A tyrosine on a helix anchored the site on this target, a helix-turn-helix domain protein, and the binder was an antibody Fv.

Target sequence: MFAMRYKMIGLKIAYYRKMRGYTQGQLAGKIGISTTYLGQIERGNNGKSYSLETLLSIAVGLDIDVNLLLSSSENI

Starting design: VH: QITLKESGPTLVKPTQTLTLTCTVSGFSLSSTDINWIRQPPGKALEWLGVILDNDLKDYNAAFMSRLTITKDNSKNQVVLTMNNMDPVDTATYYCARFPNDDGPVGLDYWGQGTLVTVSS VL: DIQMTQSPSSLSASVGDRVTITCKASQDIRRYLAWYQQKPGKAPKLLIYDASKRYTGVPDRFSGSGYGTDFTFTISSLQPEDIATYFCQQAFEISHTFGQGTKLEIK

A model of the two together, with the target as the first chain:
Amino acid sequence: MFAMRYKMIGLKIAYYRKMRGYTQGQLAGKIGISTTYLGQIERGNNGKSYSLETLLSIAVGLDIDVNLLLSSSENI
Amino acid sequence: QITLKESGPTLVKPTQTLTLTCTVSGFSLSSTDINWIRQPPGKALEWLGVILDNDLKDYNAAFMSRLTITKDNSKNQVVLTMNNMDPVDTATYYCARFPNDDGPVGLDYWGQGTLVTVSS
Amino acid sequence: DIQMTQSPSSLSASVGDRVTITCKASQDIRRYLAWYQQKPGKAPKLLIYDASKRYTGVPDRFSGSGYGTDFTFTISSLQPEDIATYFCQQAFEISHTFGQGTKLEIK
């Protein structure tokens, strides 16, 4: 189901954010979303979808290609 | 005083499982990421994997089927488990920290390393 | 995986010389490159991160530059204590990779 997929994407977002040296507030501000919303996304957004534009904006803010957030890792 | 120290067996037979423990001091595992890196004798460093402050794990794809990294924040320990050891896995094994927020974007503190030899 | 290729593999230089080591990434890693010093039998020490930022306590004779795929590490005036192997490392992707190292010796 997609709930686990969103959780895995959120965990990769958090990891890349830390590797870039950003707090949640700094990244959220950089990409124009609330800190609370980014926090929800990093925790899997309660299994709810969010727009492709939001995901792409996060990837731009992290200075990476979006495919790095989407790659399958069952060991996370 | 920030320190990391690797401990575990120095000799392992082929096919056996290696278990190494990284014991940290001077910082909290709930606020840092711990990486495992190895260096075969005379060769380049190889990144094995990471466990984040929020318990997210990621592994080098070449080793992913054989690796598990776990931690216990209350014991200040991070544990590497590597199954099905082979003589090519002979290396010095390091744990190293990646600081969160406001720190350098790099591995700023390393353990002294422990040499693990895999031979019959 | 992002491959990191260092040049040269080894070099000899005299005290006071300017030493330059290069590192090439197999793809664009932006500024997310670190340089480490490793003396025999010791763990690596972080010298440079974000391509050009010196880590705390690192002498200012050590510097780095570059963006994208081509990076340079420089020791402006070589000292006897700088004998070591130097490694680059990409911190762009989760799966970190290291250069093969450059062994630096004093003539």
């Amino acid at each position: 189901m997609f709930a686990m997929r969103y959780k895995m994407i959120g965990l990769k977002i958090a990891y890349y954010r830390k590797m870039r040296g950003y707090t949640q507030g700094q990244l959220a501000g950089k990409i124009g979303i609330s800190t609370t919303y980014l926090g929800q996304i990093e925790r899997g957004n309660n299994g709810k979808s969010y727009s492709l534009e939001t995901l792409l904006s996060i990837a731009v803010g992290l200075d990476i290609d979006v495919n790095l957030l989407l790659s399958s890792s069952e060991n996370i | 005083q920030i320190t990391l120290k690797e401990s575990g067996p120095t000799l392992v037979k082929p096919t056996q499982t290696l278990t190494l423990t990284c014991t940290v001091s001077g910082f909290s595992l709930s606020s840092t990421d711990i990486n495992w890196i190895r260096q075969p004798p005379g060769k380049a460093l190889e990144w094995l994997g990471v466990i984040l402050d929020n318990d997210l794990k990621d592994y080098n794809a070449a080793f992913m089927s054989r690796l598990t990294i776990t931690k216990d924040n209350s014991k200040n320990q991070v544990v590497l488990t590597m199954n099905n050891m082979d003589p090519v896995d002979t290396a010095t094994y390091y744990c190293a920290r990646f600081p969160n927020d406001d720190g350098p974007v790099g591995l700023d503190y390393w353990g002294q390393g422990t040499l693990v030899t895999v031979s019959s | 995986d992002i491959q990191m290729t260092q040049s040269p593999s080894s070099l000899s230089a005299s005290v006071g010389d300017r030493v330059t080591i290069t590192c090439k990434a197999s793809q664009d890693i932006r500024r997310y490159l670190a340089w480490y010093q490793q003396k025999p039998g010791k763990a690596p020490k972080l010298l440079i991160y974000d391509a050009s930022k010196r880590y705390t306590g690192v002498p200012d004779r050590f510097s780095g530059s570059g963006y994208g795929t081509d990076f340079t590490f420089t020791i402006s005036s070589l000292q006897p204590e700088d004998i070591a192997t130097y490694f680059c490392q990409q911190a762009f992707e989760i799966s970190h990779t290291f250069g093969q190292g450059t062994k630096l010796e004093i003539k």

Every structure and binding verdict here came from computation rather than experiment. Numbering runs sequentially along each chain, and residues without a heavy-chain or light-chain label belong to the target.

That tyrosine, Tyr15, initially lay against heavy-chain Val50 and Leu52 and light-chain Ile94. Both chains touched Met19, the heavy chain paired with Lys18, and the light chain engaged Arg20 and Asp63. Each step edited the best design so far, called the template.

Step 1 changed heavy-chain glycine 103 to leucine and light-chain phenylalanine 92 to tyrosine. The glycine had no stable contact; the phenylalanine touched Ile64 and hydrogen-bonded to Arg20 through its backbone. The predicted interface was better than the template's, and both edits were kept. The tyrosine preserved those contacts, reached Leu68 and hydrogen-bonded to the Asp65 backbone. Since the leucine found no partner, the added hydroxyl seemed the likelier cause, though neither edit was tested alone.

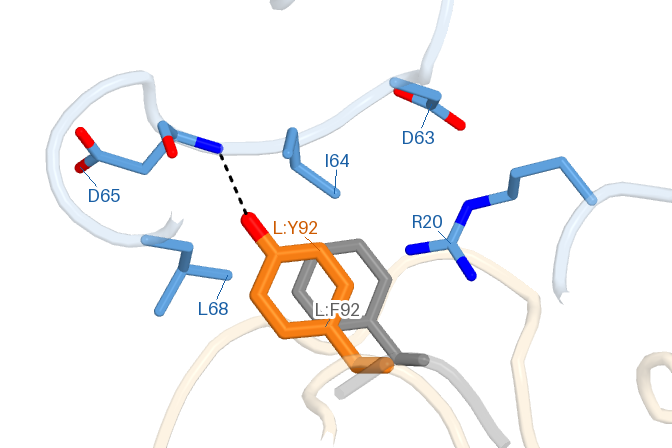
Light-chain phenylalanine 92 (old, gray) to tyrosine (new, orange), with target Arg20, Ile64, Asp65 and Leu68 in blue. Dashes in these pictures mark polar contacts in a single prediction; the discussion ignores those that don't recur across predictions.

Step 2 changed light-chain tyrosine 32 to tryptophan. The tyrosine rested on Arg20 and Asp63, hydrogen-bonding to the latter. Following this edit, the antibody was predicted to bind more weakly, and the template stayed. Tryptophan made the same contacts, so they did not explain the loss.

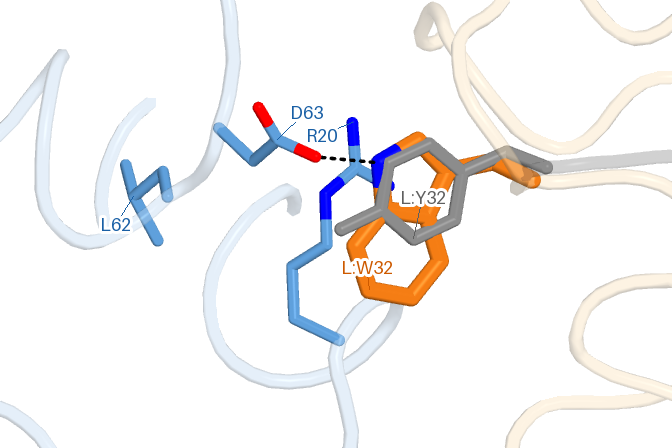
Light-chain tyrosine 32 to tryptophan, beside target Arg20, Leu62 and Asp63.

Step 3 changed light-chain tyrosine 92 to proline, replacing the residue that engaged Arg20, Ile64, Asp65 and Leu68. The variant showed a large loss in predicted affinity and was discarded. It could not be placed reliably on the target. Proline removes the aromatic ring and constrains the backbone, which may have disrupted both the packing and the bond to Arg20.

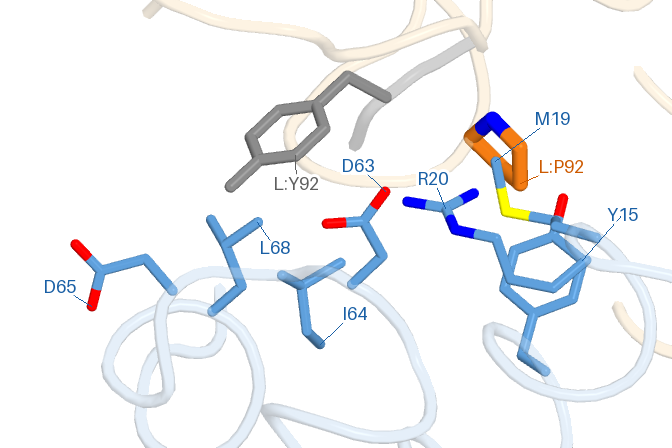
Light-chain tyrosine 92 to proline, overlaid on the earlier pose with target Arg20, Ile64, Asp65 and Leu68.

Step 4 combined heavy-chain leucine 56 to isoleucine, light-chain tyrosine 32 to arginine and light-chain isoleucine 94 to tyrosine. The old residues touched, respectively, Leu11, Arg20 with Asp63, and Tyr15 with Tyr16. When these edits were introduced, modelled binding declined sharply, and none was kept. The antibody shifted: the arginine met Met19, Arg20 and Gly21 but not Asp63, and the new tyrosine lost Tyr16. Light-chain Arg30 also lost its salt bridge, and light-chain Ala91 its bond to Arg20. Disturbing this network probably outweighed the new isoleucine's broader packing.

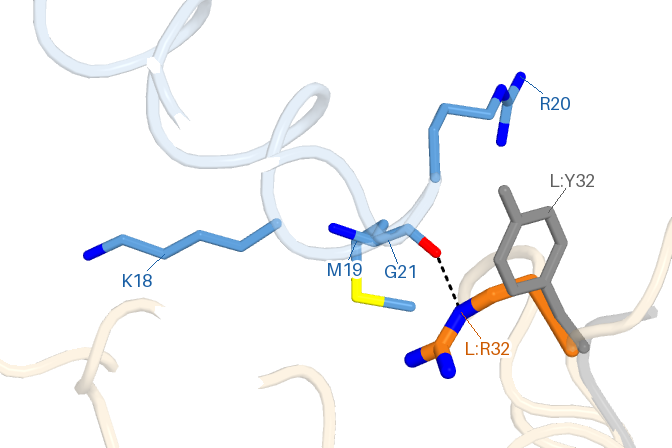
Light-chain tyrosine 32 to arginine, with the old binder overlaid on the new pose near target Met19, Arg20 and Gly21.

Step 5 changed heavy-chain leucine 56 to histidine, beside Leu11, and light-chain tyrosine 32 to glutamine, beside Arg20 and Asp63. For this pair, predicted binding was far lower, so the template stood. No dependable pose emerged. Losing the aromatic ring against Arg20 was one possible cause, but the histidine could also have contributed.

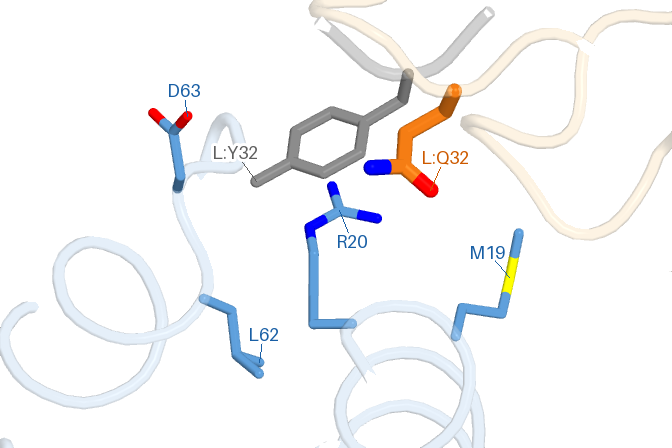
Light-chain tyrosine 32 to glutamine, with target Met19, Arg20 and Asp63.

Step 6 changed heavy-chain aspartate 58 to leucine. The aspartate only grazed Ser73 and Glu74. With leucine present, the antibody's hold was expected to tighten, and this became the template. Leucine settled against Met8, Leu11 and Tyr15, while neighbouring heavy-chain Tyr59 gained a backbone hydrogen bond with Asn75. The gain probably came from exchanging a poorly used charge for a side chain that covered a hydrophobic patch.

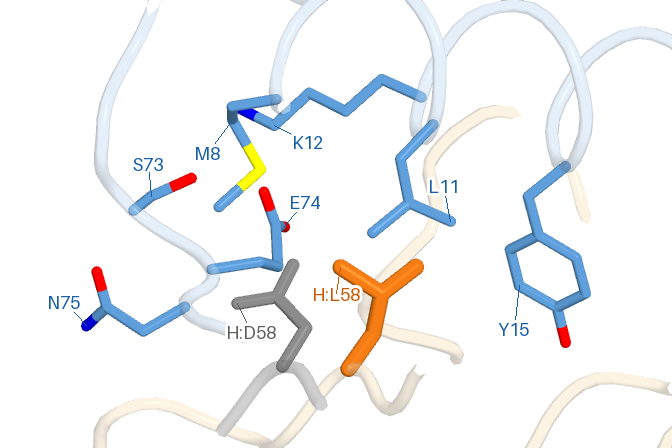
Heavy-chain aspartate 58 to leucine, among target Met8, Leu11, Tyr15 and Glu74.

Step 7 changed heavy-chain aspartate 101 to glycine, removing a side chain that merely brushed Thr23. The computed interface was about equal to the template's, and the edit was not kept. Glycine only skimmed Gly21, Tyr22 and Thr23, suggesting that neither residue contributed much.

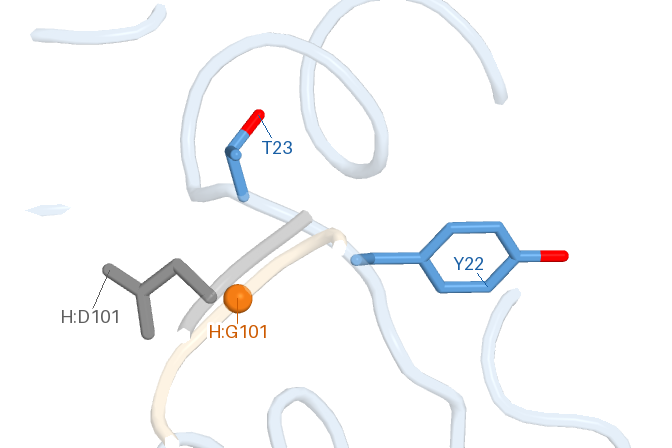
Heavy-chain aspartate 101 to glycine, near target Tyr22 and Thr23.

Step 8 changed light-chain arginine 30 to histidine and light-chain tyrosine 32 to phenylalanine. Both held Asp63, the arginine by a salt bridge and the tyrosine by a hydrogen bond. Following these edits, the antibody was predicted to bind more weakly, and both were dropped. Histidine hydrogen-bonded to Asp63, while phenylalanine kept the packing but lacked the bonding hydroxyl. That missing bond may have mattered, though the pair did not isolate it.

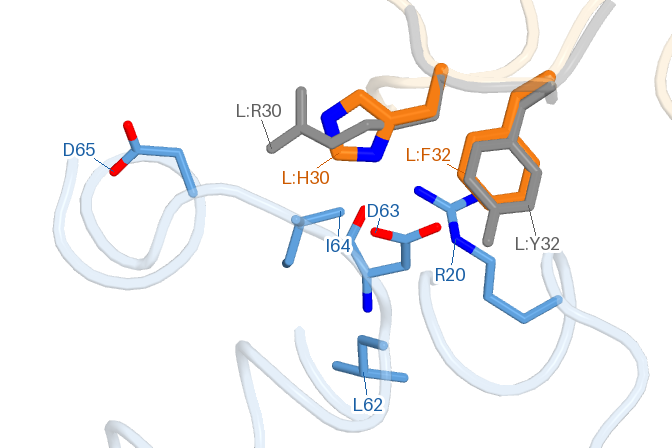
Light-chain tyrosine 32 to phenylalanine and arginine 30 to histidine, around target Arg20 and Asp63.

Step 9 combined heavy-chain proline 104 to valine, light-chain tyrosine 32 to tryptophan and light-chain histidine 96 to proline. The old proline had no lasting contact, the tyrosine met Arg20 and Asp63, and the histidine touched Met19. Predicted affinity was roughly at parity with the template, which was retained. Tryptophan kept the tyrosine's contacts, while the other new residues made no stable ones. Elsewhere, heavy-chain Asp102 gained a bond to Gln26 and heavy-chain Asn35 lost one to Tyr15, so gains and losses may have cancelled.

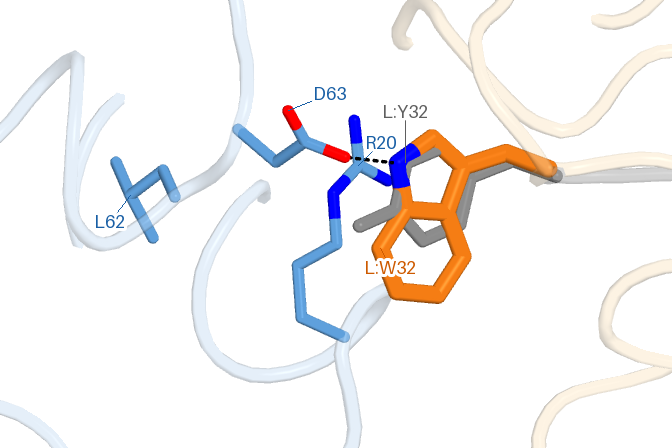
Light-chain tyrosine 32 to tryptophan, with target Arg20, Leu62 and Asp63.

Step 10 combined heavy-chain leucine 58 to phenylalanine, heavy-chain proline 104 to aspartate and light-chain isoleucine 94 to lysine. The leucine covered Met8, Leu11 and Tyr15, the proline was unengaged, and the isoleucine touched Lys12, Tyr15, Tyr16 and Glu74. Once these were introduced, modelled binding declined, and the template stayed. Phenylalanine and lysine still met Tyr15 but traded other helix packing for the terminal Asn75 and Ile76; aspartate found no partner. Poorer coverage of the helix was the likely cost.

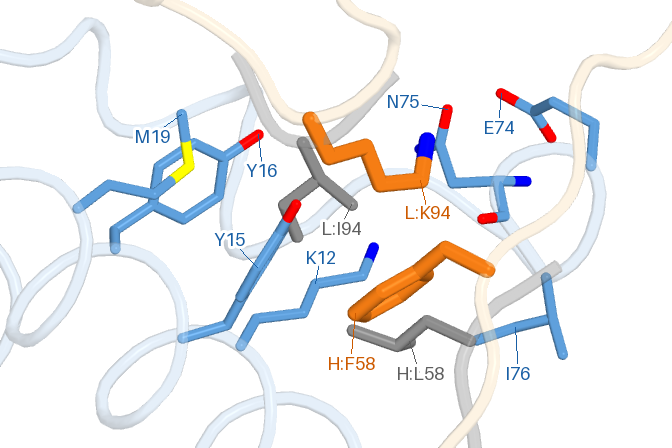
Light-chain isoleucine 94 to lysine and heavy-chain leucine 58 to phenylalanine, with target Tyr15, Tyr16, Asn75 and Ile76.

Step 11 changed light-chain arginine 30 to threonine and light-chain serine 95 to arginine. The original arginine paired with Asp63, and the serine scarcely reached Glu74. For these edits, predicted binding was lower, and neither was carried forward. Threonine hydrogen-bonded to Asp63, the new arginine found no stable partner, and heavy-chain Tyr59 lost its bond with Asn75. The bulky arginine may have unsettled its neighbours, but the cause remained uncertain.

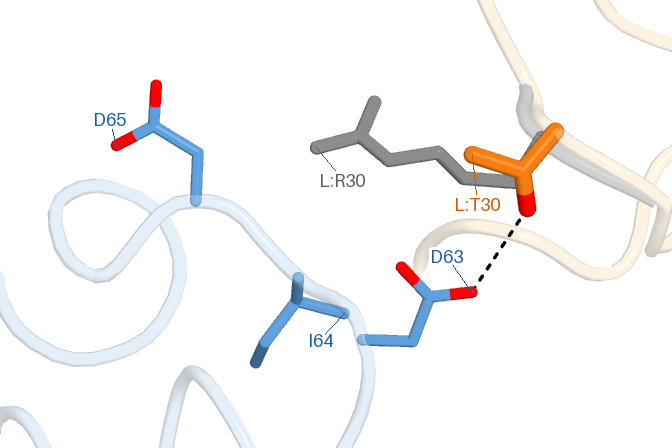
Light-chain arginine 30 to threonine, beside target Asp63, Ile64 and Asp65.

Step 12 changed heavy-chain asparagine 35 to tyrosine and heavy-chain aspartate 53 to tryptophan. The asparagine hydrogen-bonded to Tyr15, and the aspartate formed a salt bridge with Lys18. With both edits present, the hold was expected to loosen, so they were set aside. Tyrosine still bonded to Tyr15, but tryptophan only leaned on Lys18, and heavy-chain Leu58 lost Leu11. Extra bulk apparently did not repay the lost charge pair and packing.

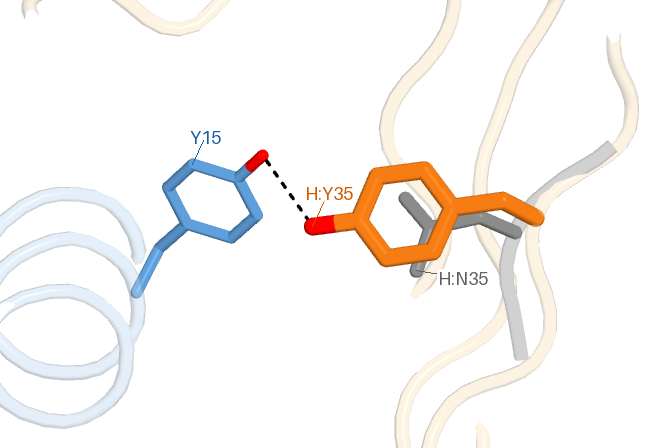
Heavy-chain asparagine 35 to tyrosine, next to target Tyr15.

Step 13 combined heavy-chain leucine 52 to phenylalanine, light-chain arginine 30 to glycine and light-chain serine 95 to threonine. The leucine touched Leu11 and Tyr15, the arginine held Asp63, and the serine grazed Glu74. The computed interface was about as good as the template's, which remained in place. Phenylalanine kept the leucine's partners, glycine lost Asp63, and threonine hydrogen-bonded to Glu74. Either the new bonds compensated, or the salt bridge was worth little.

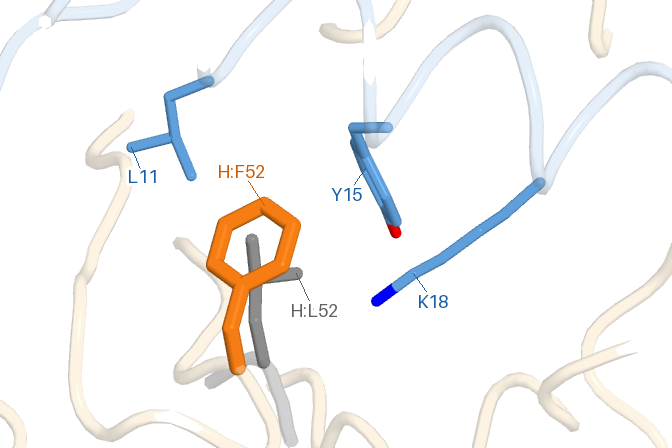
Heavy-chain leucine 52 to phenylalanine, with target Leu11, Tyr15 and Lys18.

Step 14 combined heavy-chain aspartate 33 to serine, heavy-chain leucine 56 to glycine and light-chain arginine 30 to lysine. The aspartate touched Tyr15 and paired with Lys18, the leucine met Leu11, and the arginine paired with Asp63. Following these edits, the antibody was predicted to bind more strongly, and all three entered the template. Lysine preserved the salt bridge and heavy-chain Met64 reached Glu74, yet serine and glycine hardly met the target. The contacts offered little explanation for the gain.

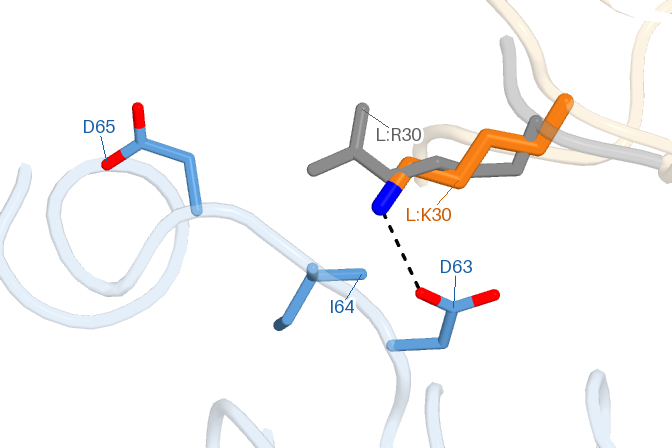
Light-chain arginine 30 to lysine, beside target Asp63, Ile64 and Asp65.

Step 15 changed light-chain lysine 30 to phenylalanine, removing the charge that paired with Asp63. After this edit, predicted affinity was about level, and the template kept its lysine. Phenylalanine lay against Asp63, and light-chain Tyr92 moved its hydrogen bond from the Asp65 backbone to that of Asp63. This single edit suggested that the salt bridge was replaceable.

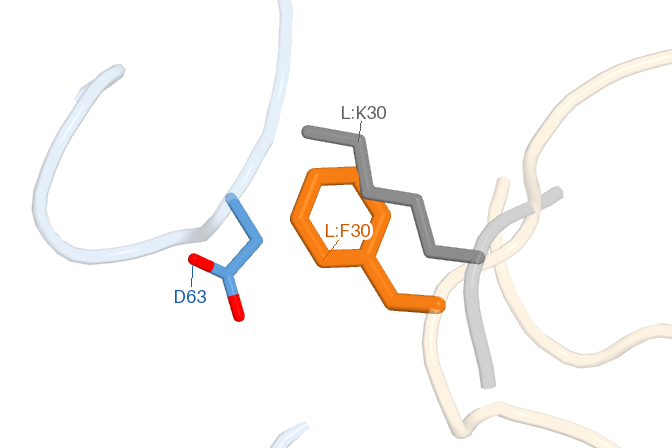
Light-chain lysine 30 to phenylalanine, next to target Asp63.

Step 16 changed heavy-chain leucine 52 to lysine and light-chain tyrosine 32 to asparagine. The leucine rested on Tyr15, and the tyrosine on Arg20 and Asp63. When the pair was introduced, modelled binding fell steeply, and it was rejected. No trustworthy pose was found. A charge at a hydrophobic contact, the loss of the aromatic ring, or both could have been responsible.

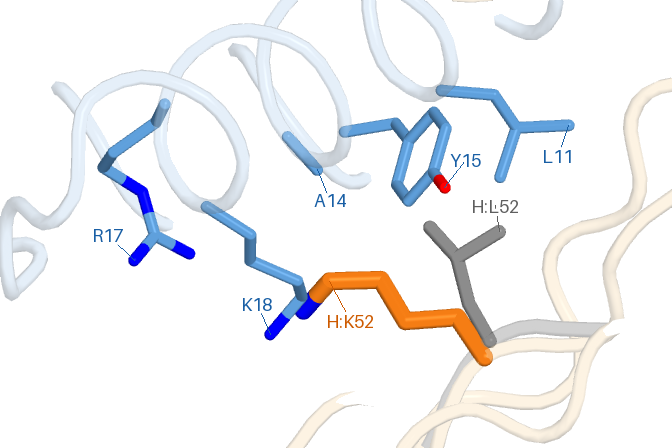
Heavy-chain leucine 52 to lysine, overlaid on the earlier pose with target Leu11, Tyr15 and Lys18.

Step 17 changed heavy-chain glycine 56 to leucine, restoring the starting residue where glycine only brushed Leu11. For this reversal, predicted binding was lower, so glycine stayed. Leucine regained its packing on Leu11, but heavy-chain Met64 lost Glu74. This indicated that glycine had contributed in step 14, perhaps by letting the loop settle more comfortably.

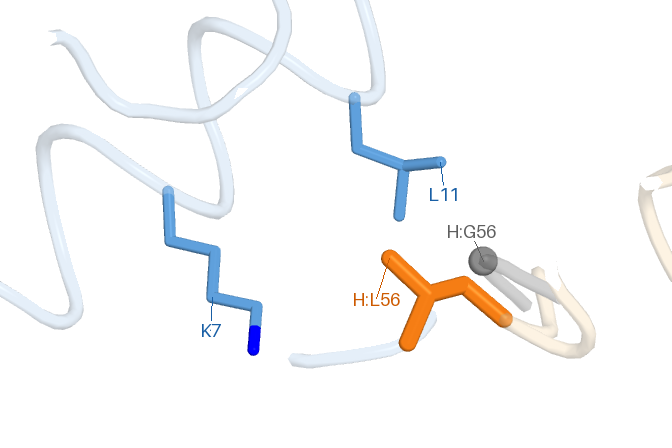
Heavy-chain glycine 56 to leucine, near target Lys7 and Leu11.

The best design was the template from step 14, predicted to bind far better than the start, with a confidently modelled interface. It carried heavy-chain Ser33, Gly56, Leu58 and Leu103, and light-chain Lys30 and Tyr92.

Final design: VH: QITLKESGPTLVKPTQTLTLTCTVSGFSLSSTSINWIRQPPGKALEWLGVILDNDGKLYNAAFMSRLTITKDNSKNQVVLTMNNMDPVDTATYYCARFPNDDLPVGLDYWGQGTLVTVSS VL: DIQMTQSPSSLSASVGDRVTITCKASQDIKRYLAWYQQKPGKAPKLLIYDASKRYTGVPDRFSGSGYGTDFTFTISSLQPEDIATYFCQQAYEISHTFGQGTKLEIK

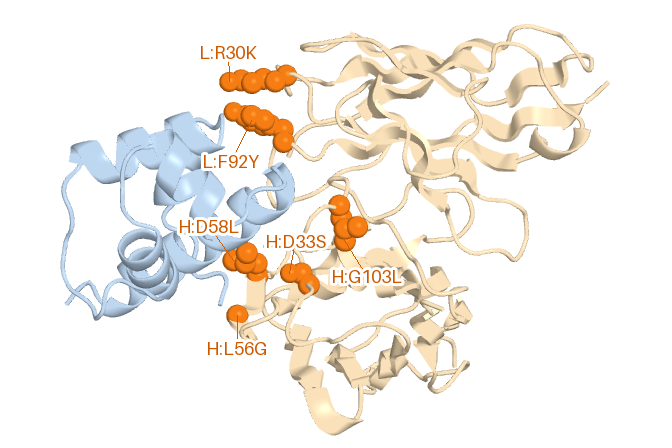
The final complex, with the target pale blue, the binder pale orange and side chains that differ from the start as orange spheres.

Overall, the predictions favored hydrophobic coverage of the helix around Tyr15: leucine at heavy-chain 58, leucine or possibly phenylalanine at heavy-chain 52, and isoleucine at light-chain 94. Heavy-chain Phe98 and Val105 covered Met19, while heavy-chain Asn35 and Asp53 supplied polar partners for Tyr15 and Lys18. Around Arg20 and the Asp63 loop, the predictions favored tyrosines at light-chain 32 and 92, each able to pack and hydrogen-bond. They preferred glycine to leucine at heavy-chain 56 and did not require a charge at light-chain 30. The clearest thing to avoid was proline at light-chain 92. Non-aromatic residues at light-chain 32 and lysines facing Tyr15 also fared poorly, although these were only tried alongside other edits.